Minibinder design against a putative nucleotidyltransferase from Halanaerobium

Target sequence (possibly one domain of the protein): MQSGGKMLNREEIEKKVVEYFSKYTEVSAVYIFGSFNMDRFNDNSDLDLALIYFEAADKFEKFNLKLEFMAGLEKLLGRNIDIVDFVSADLKLKHKILDGKLIYCTDQSRRVKLEKKAILNYIDMKRFYDIYEKKLGKGF

Starting binder, 69 residues: VSEEYEVSEALRLIRQVKDSSSRKSLRALIRRFALVIQQIKDPKTKRKLNRAFFEAFLKAERRIRAARR

The predicted pose of the binder on its target:
Amino acid sequence: MQSGGKMLNREEIEKKVVEYFSKYTEVSAVYIFGSFNMDRFNDNSDLDLALIYFEAADKFEKFNLKLEFMAGLEKLLGRNIDIVDFVSADLKLKHKILDGKLIYCTDQSRRVKLEKKAILNYIDMKRFYDIYEKKLGKGF
Amino acid sequence: VSEEYEVSEALRLIRQVKDSSSRKSLRALIRRFALVIQQIKDPKTKRKLNRAFFEAFLKAERRIRAARR
């Protein structure tokens, strides 16, 4: 699409993503993170999504869903889609996801529990690194 | 377009995952695989290919993570 043509703005992208996932009982929450929330986001940017899946989903089931969602959303939005499982993400990635935007949620209790665990673990990790850095500074 | 082409392409992508040395190439391969696999209608064939790709991808991820150490 040419510059200045009909482009989906962020609100339109969010609405389409929410509508898409509303058809899937396998997905409990969706975050948009990464470049979407930054000034550099444009028509060529990947869309970074993080998902909280239905609790019973195993790793292979989540992988099958990831493939389906990537293909379906690329067709709908005309751009590359990257999908991450929130539960399996490392702490730094979870923090980056939580700096993003929650756009869809059907299980608030599960989402809040997972977010609180991630936040507390991240705080503990930062406190460890802060202590380590102070010890290195004093050890010189 | 026959499903044989899609199956052949899926198998090629699985082989490329086994040879992948970067996270960038893995992300590209997953995207291409996602587009191909959605065109395969036979559920048994689709499941087998998804399983094979999934296992190759997990191995590649572990290999790439270890190499970054």

The site is a mostly helical surface of the target. Its F60, F63, L67, M70 and A71 form a hydrophobic strip, bordered by K59, N64, K66 and E74, with loop residue N80 and strand residue D82 at one end. In the starting binder, helix 2 covers the target from K66 to E74 and reaches N80, while helix 3 lies over target K59, F60, F63 and N64.

Every structure and binding outcome here comes from computation, with no experimental measurement behind it. Each mutant is made from the template, the best design so far, and compared with it. Mutated positions always belong to the binder.

1. For binding to the target, A to V at position 34 with R to W at position 51 is predicted to be very harmful. In the template, A34 on helix 2 packs against target L67, and R51 on helix 3 lies against target F60. The mutant has no reliable bound model. Branched valine may crowd a spot that suits alanine, or tryptophan may be too bulky, but the effects cannot be separated.

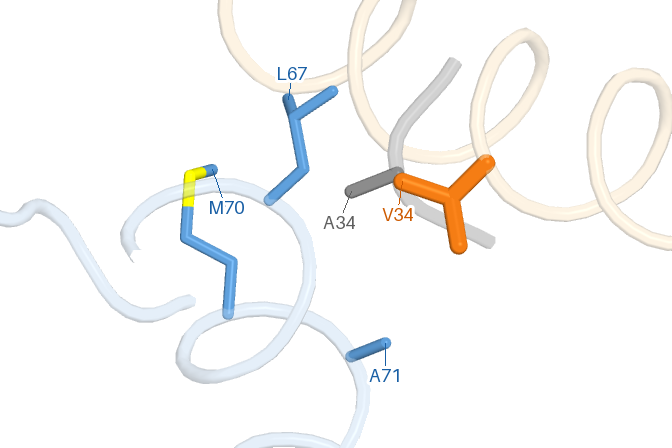
A to V at position 34 near target L67, M70 and A71, with the old side chain gray, the new one orange and target residues blue. In every panel, a dashed line is a polar contact in that particular model; the text follows the consensus of the predictions, so the two can differ.

2. Predicted binding after R to H at position 31 and N to L at position 50 is about the same. R31 forms a salt bridge with target E74 and a hydrogen bond to N80. H31 instead rests on target M70, N80 and I81 and hydrogen-bonds to D82. L50 stays against target F60 and N64 but cannot make asparagine's hydrogen bond to N64. Binder R27 also gains a salt bridge to target D82, while binder I30 leaves target K66. Gains and losses seem to cancel, and the template is unchanged.

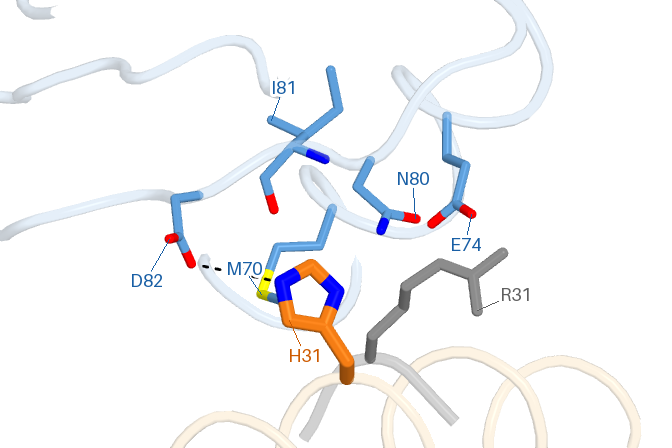
R to H at position 31, with target M70, E74, N80, I81 and D82.

3. R to I at position 31 with F to Y at position 54 sends predicted binding sharply downward. No convincing complex emerges. Isoleucine cannot reproduce the polar bonds from R31 to target E74 and N80. Tyrosine adds a hydroxyl where F54 nestles among target K59, F60 and F63. Either could be responsible.

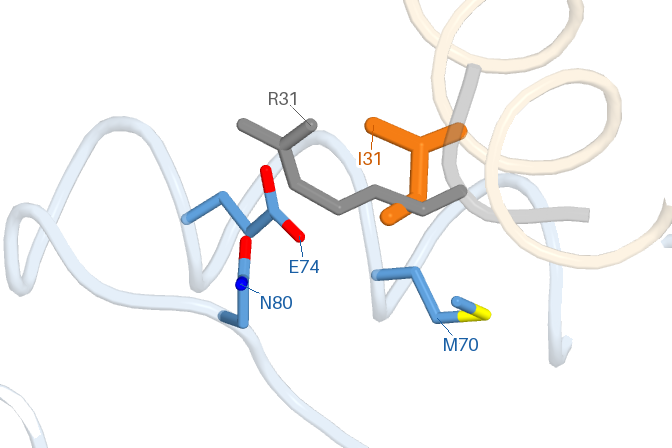
R to I at position 31, with target M70, E74 and N80.

4. L to D at position 35 with R to V at position 51 has a strongly unfavorable predicted effect on binding. The mutant cannot be placed on the target with confidence. L35 packs against target A71 and E74, so aspartate would remove nonpolar surface and bring a negative charge near another. Valine may also be too short to cover target F60 as R51 does.

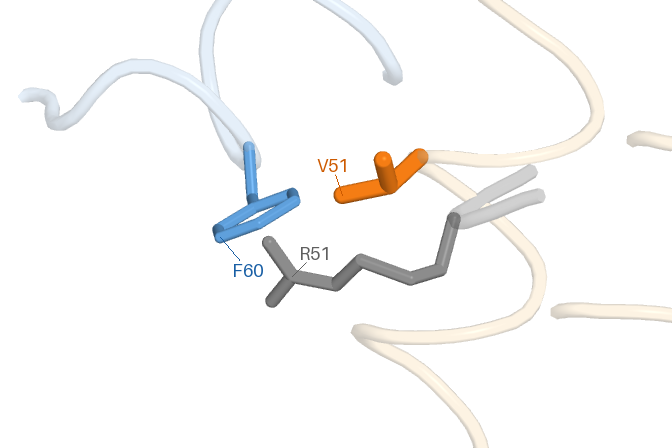
R to V at position 51, with target F60.

5. For binding to the target, V to S at position 1 with R to K at position 27 is predicted to be beneficial. Position 1 lies in a loop and makes no lasting contact in either form. On helix 2, R27 only grazes target D82, whereas K27 packs against it and forms a salt bridge. That better-placed charge is the likelier explanation, though it is not tested alone. This mutant becomes the template.

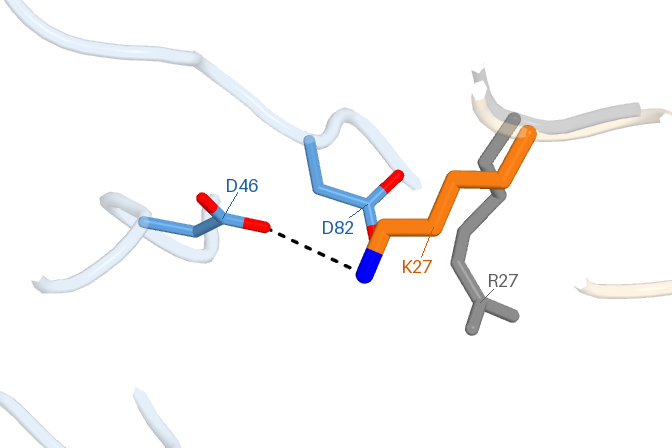
R to K at position 27, with target D46 and D82.

6. Binding after F to W at position 33 and F to L at position 53 is predicted to be much weaker. F33 sits on target L67 and F53 on target F63, and the mutant yields no dependable pose. Both replacements are hydrophobic, which suggests that shape also matters. Tryptophan may overfill its space, or leucine may fit less well than a flat ring.

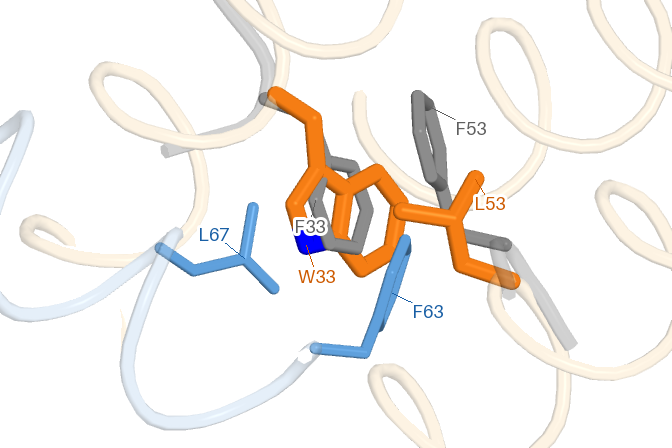
F to W at position 33 and F to L at position 53, with target F63 and L67.

7. R to F at position 51 with L to E at position 58 moves predicted binding upward. F51 keeps arginine's contact with target F60, now pairing two aromatic rings. Farther along helix 3, L58 has no stable partner, but E58 forms a salt bridge with target K59. Both changes suit their neighbors, and either or both may supply the gain. Both enter the template.

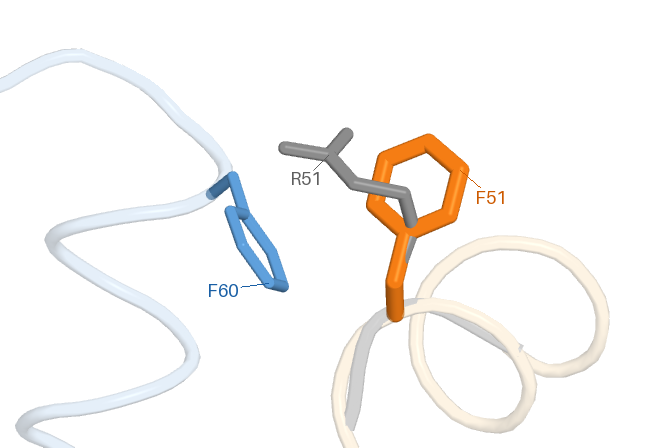
R to F at position 51, with target F60.

8. R to K at position 31 with F to Y at position 57 is predicted to be highly unfavorable for binding. K31 touches target M70 and N80 and pairs with D46, but loses arginine's salt bridge to E74 and hydrogen bond to N80. Y57 packs on target F63 just as F57 does. The contacts point toward position 31, where a positive charge alone may not replace arginine's broad hydrogen-bonding group.

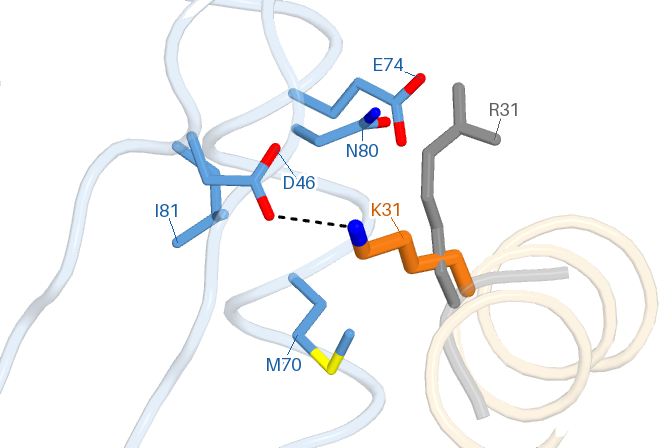
R to K at position 31, with target D46, M70, E74, N80 and I81.

9. For binding to the target, A to R at position 34 with E to D at position 58 is predicted to do severe harm. No trustworthy bound structure results. Arginine puts a long, charged chain where A34 meets target L67. Aspartate keeps the charge of E58 but may fall short of target K59. Crowding at position 34 seems the more disruptive possibility.

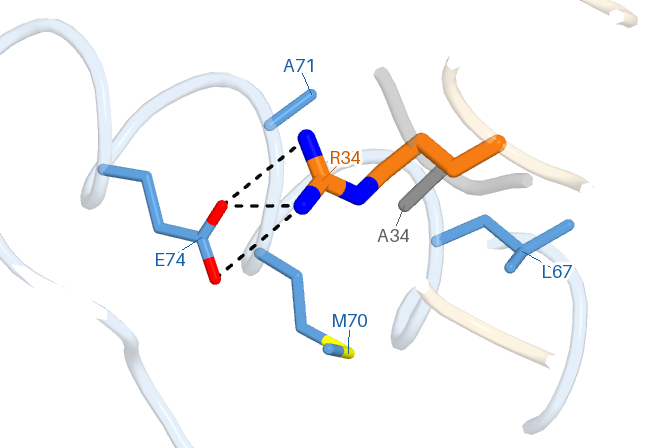
A to R at position 34, with target L67, M70, A71 and E74.

10. Binding after I to V at position 37 and F to Y at position 57 is predicted to be stronger. I37 touches target L67 in the starting design, but has no persistent contact in the current template, and neither does V37. Y57 stays on target F63, and binder N50 gains a contact with target L67. The helices may settle a little differently, though the contacts do not clearly explain the gain. Since Y57 is accepted here, K31 is the likely cause of the drop in mutant 8. V37 and Y57 join the template.

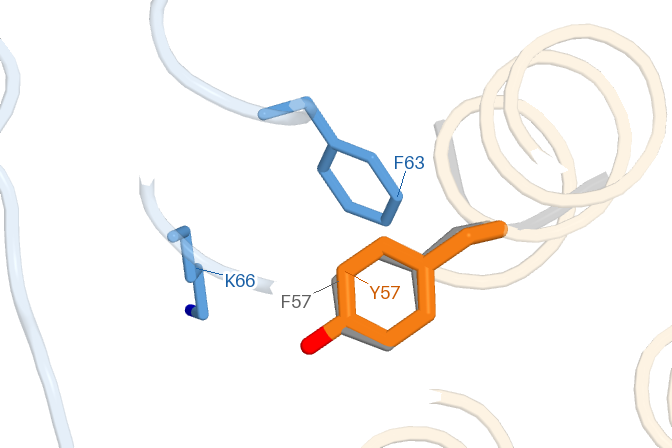
F to Y at position 57, with target F63 and K66.

11. A to K at position 34 with F to V at position 51 lowers predicted binding steeply. The complex cannot be modelled reliably. Lysine brings length and charge to the contact between A34 and target L67, while valine removes the ring lying on target F60. The result echoes mutants 9 and 4 without isolating either position.

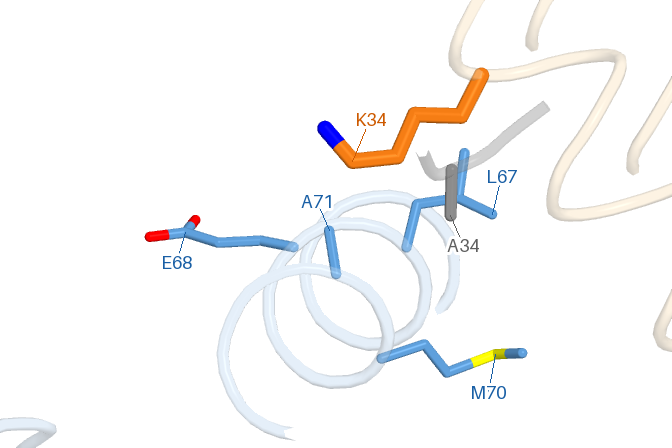
A to K at position 34, with target L67, E68, M70 and A71.

12. R to I at position 31 with A to E at position 34 has a very unfavorable predicted effect on binding, and leaves no credible pose. Isoleucine forfeits the bonds to target E74 and N80, and glutamate places a charge beside hydrophobic target L67. Valine, arginine, lysine and glutamate at position 34 all accompany loss of the pose. Lack of room would fit them all, although each comes with a second mutation.

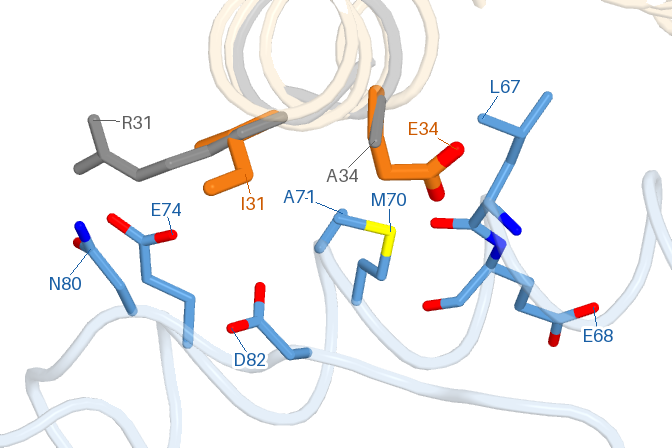
R to I at position 31 and A to E at position 34, laid onto the template's pose, with target L67, M70, A71, E74 and N80.

13. For binding to the target, K to M at position 27 with Q to K at position 38 is expected to be very damaging. M27 still touches target D82, and K38 still touches target A71, so the contacts do not account for the drop. Methionine does remove a positive charge beside D82, and K38 adds one near target K75, so poorer electrostatics is a possibility.

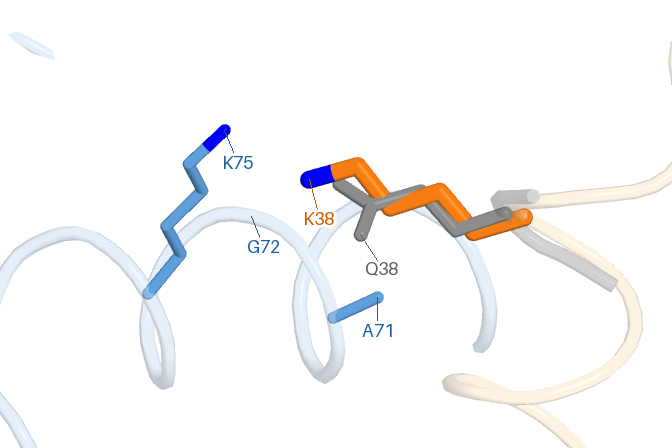
Q to K at position 38, with target A71, G72 and K75.

14. Binding after K to I at position 27 and E to S at position 58 is predicted to be weaker. I27 loses lysine's contact with target D82, and S58 loses the salt bridge to target K59. Binder R31 also shifts toward target D46 and M70, giving up its bonds to E74 and N80. That resembles K31 in mutant 8 and suggests D46 is a poor substitute partner, though all these losses come together.

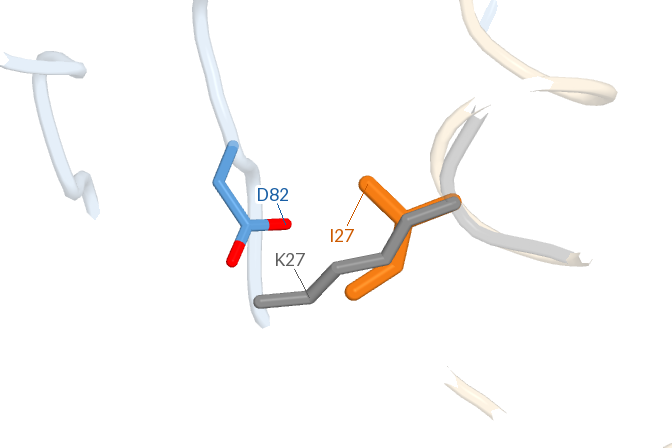
K to I at position 27, with target D82.

15. R to Q at position 47 with N to D at position 50 drives predicted binding far down. On helix 3, R47 packs against target F60, which Q47 only brushes. D50 keeps touching target F60 but loses asparagine's contact with L67 and hydrogen bond to N64. Mutant 2 tolerates losing that bond with leucine, so a charge against the hydrophobic strip, or reduced cover of F60, is the more plausible cause.

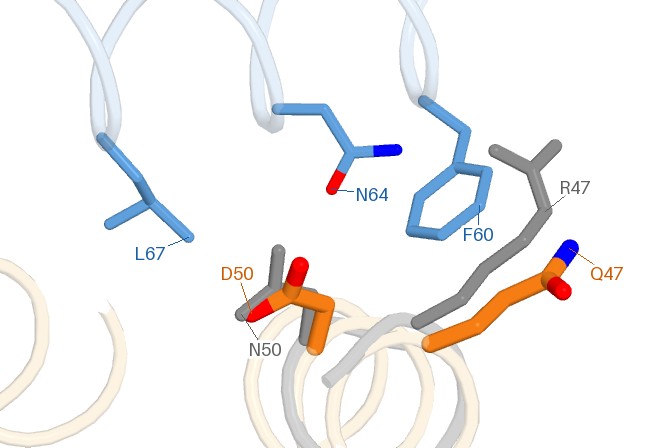
R to Q at position 47 and N to D at position 50, with target F60, N64 and L67.

16. Q to G at position 39 with F to E at position 51 is unfavorable for predicted binding. Position 39 makes no regular target contact in either form, but glycine may destabilize helix 2. E51 still touches target F60, though a carboxylate is probably a poorer partner for that ring than phenylalanine. The template stays as it is.

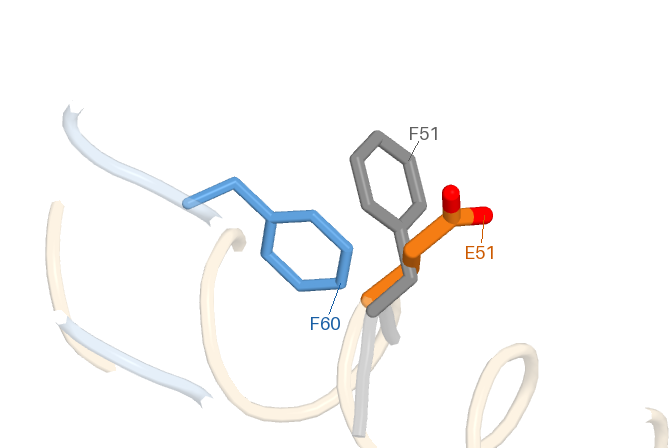
F to E at position 51, with target F60.

The best design overall is mutant 10, which carries S1, K27, V37, F51, Y57 and E58. Its interface is modelled with confidence, and its predicted binding is far better than that of the starting binder.

Final sequence: SSEEYEVSEALRLIRQVKDSSSRKSLKALIRRFALVVQQIKDPKTKRKLNFAFFEAYEKAERRIRAARR

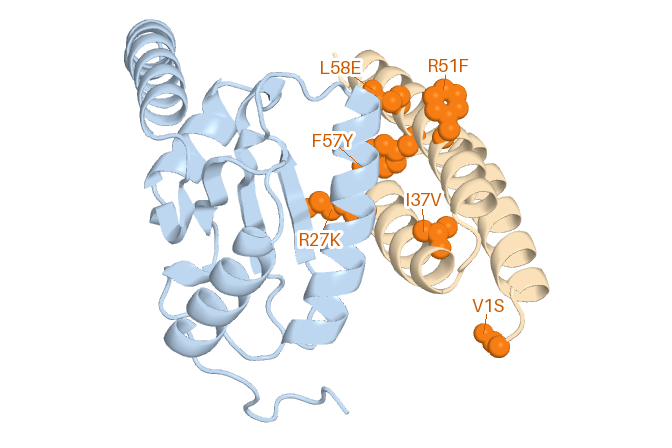
The final complex, with the target pale blue, the binder pale orange and side chains that differ from the start as orange spheres.

The predictions favor a binder that covers the target's hydrophobic strip closely and places complementary charges at its ends. On helix 3, aromatic F51, F53, F54 and Y57, helped by R47, cover target F60 and F63. Position 50 favors an uncharged residue, with asparagine able to hydrogen-bond to target N64. On helix 2, I30, F33 and a small A34 meet target L67, while L35 and Q38 cover target A71. At the ends, the favored pairings are binder K27 with target D82, binder R31 with target E74 and N80, and binder E58 with target K59.

Because mutations come in pairs, the cautions about single positions are inferences. The predictions argue against anything larger than alanine at position 34, acidic residues at 35, 50 or 51, and valine at 51. They also disfavor hydrophobic residues at 27, shorter side chains at 58, and lysine or isoleucine at 31, where histidine appears tolerable.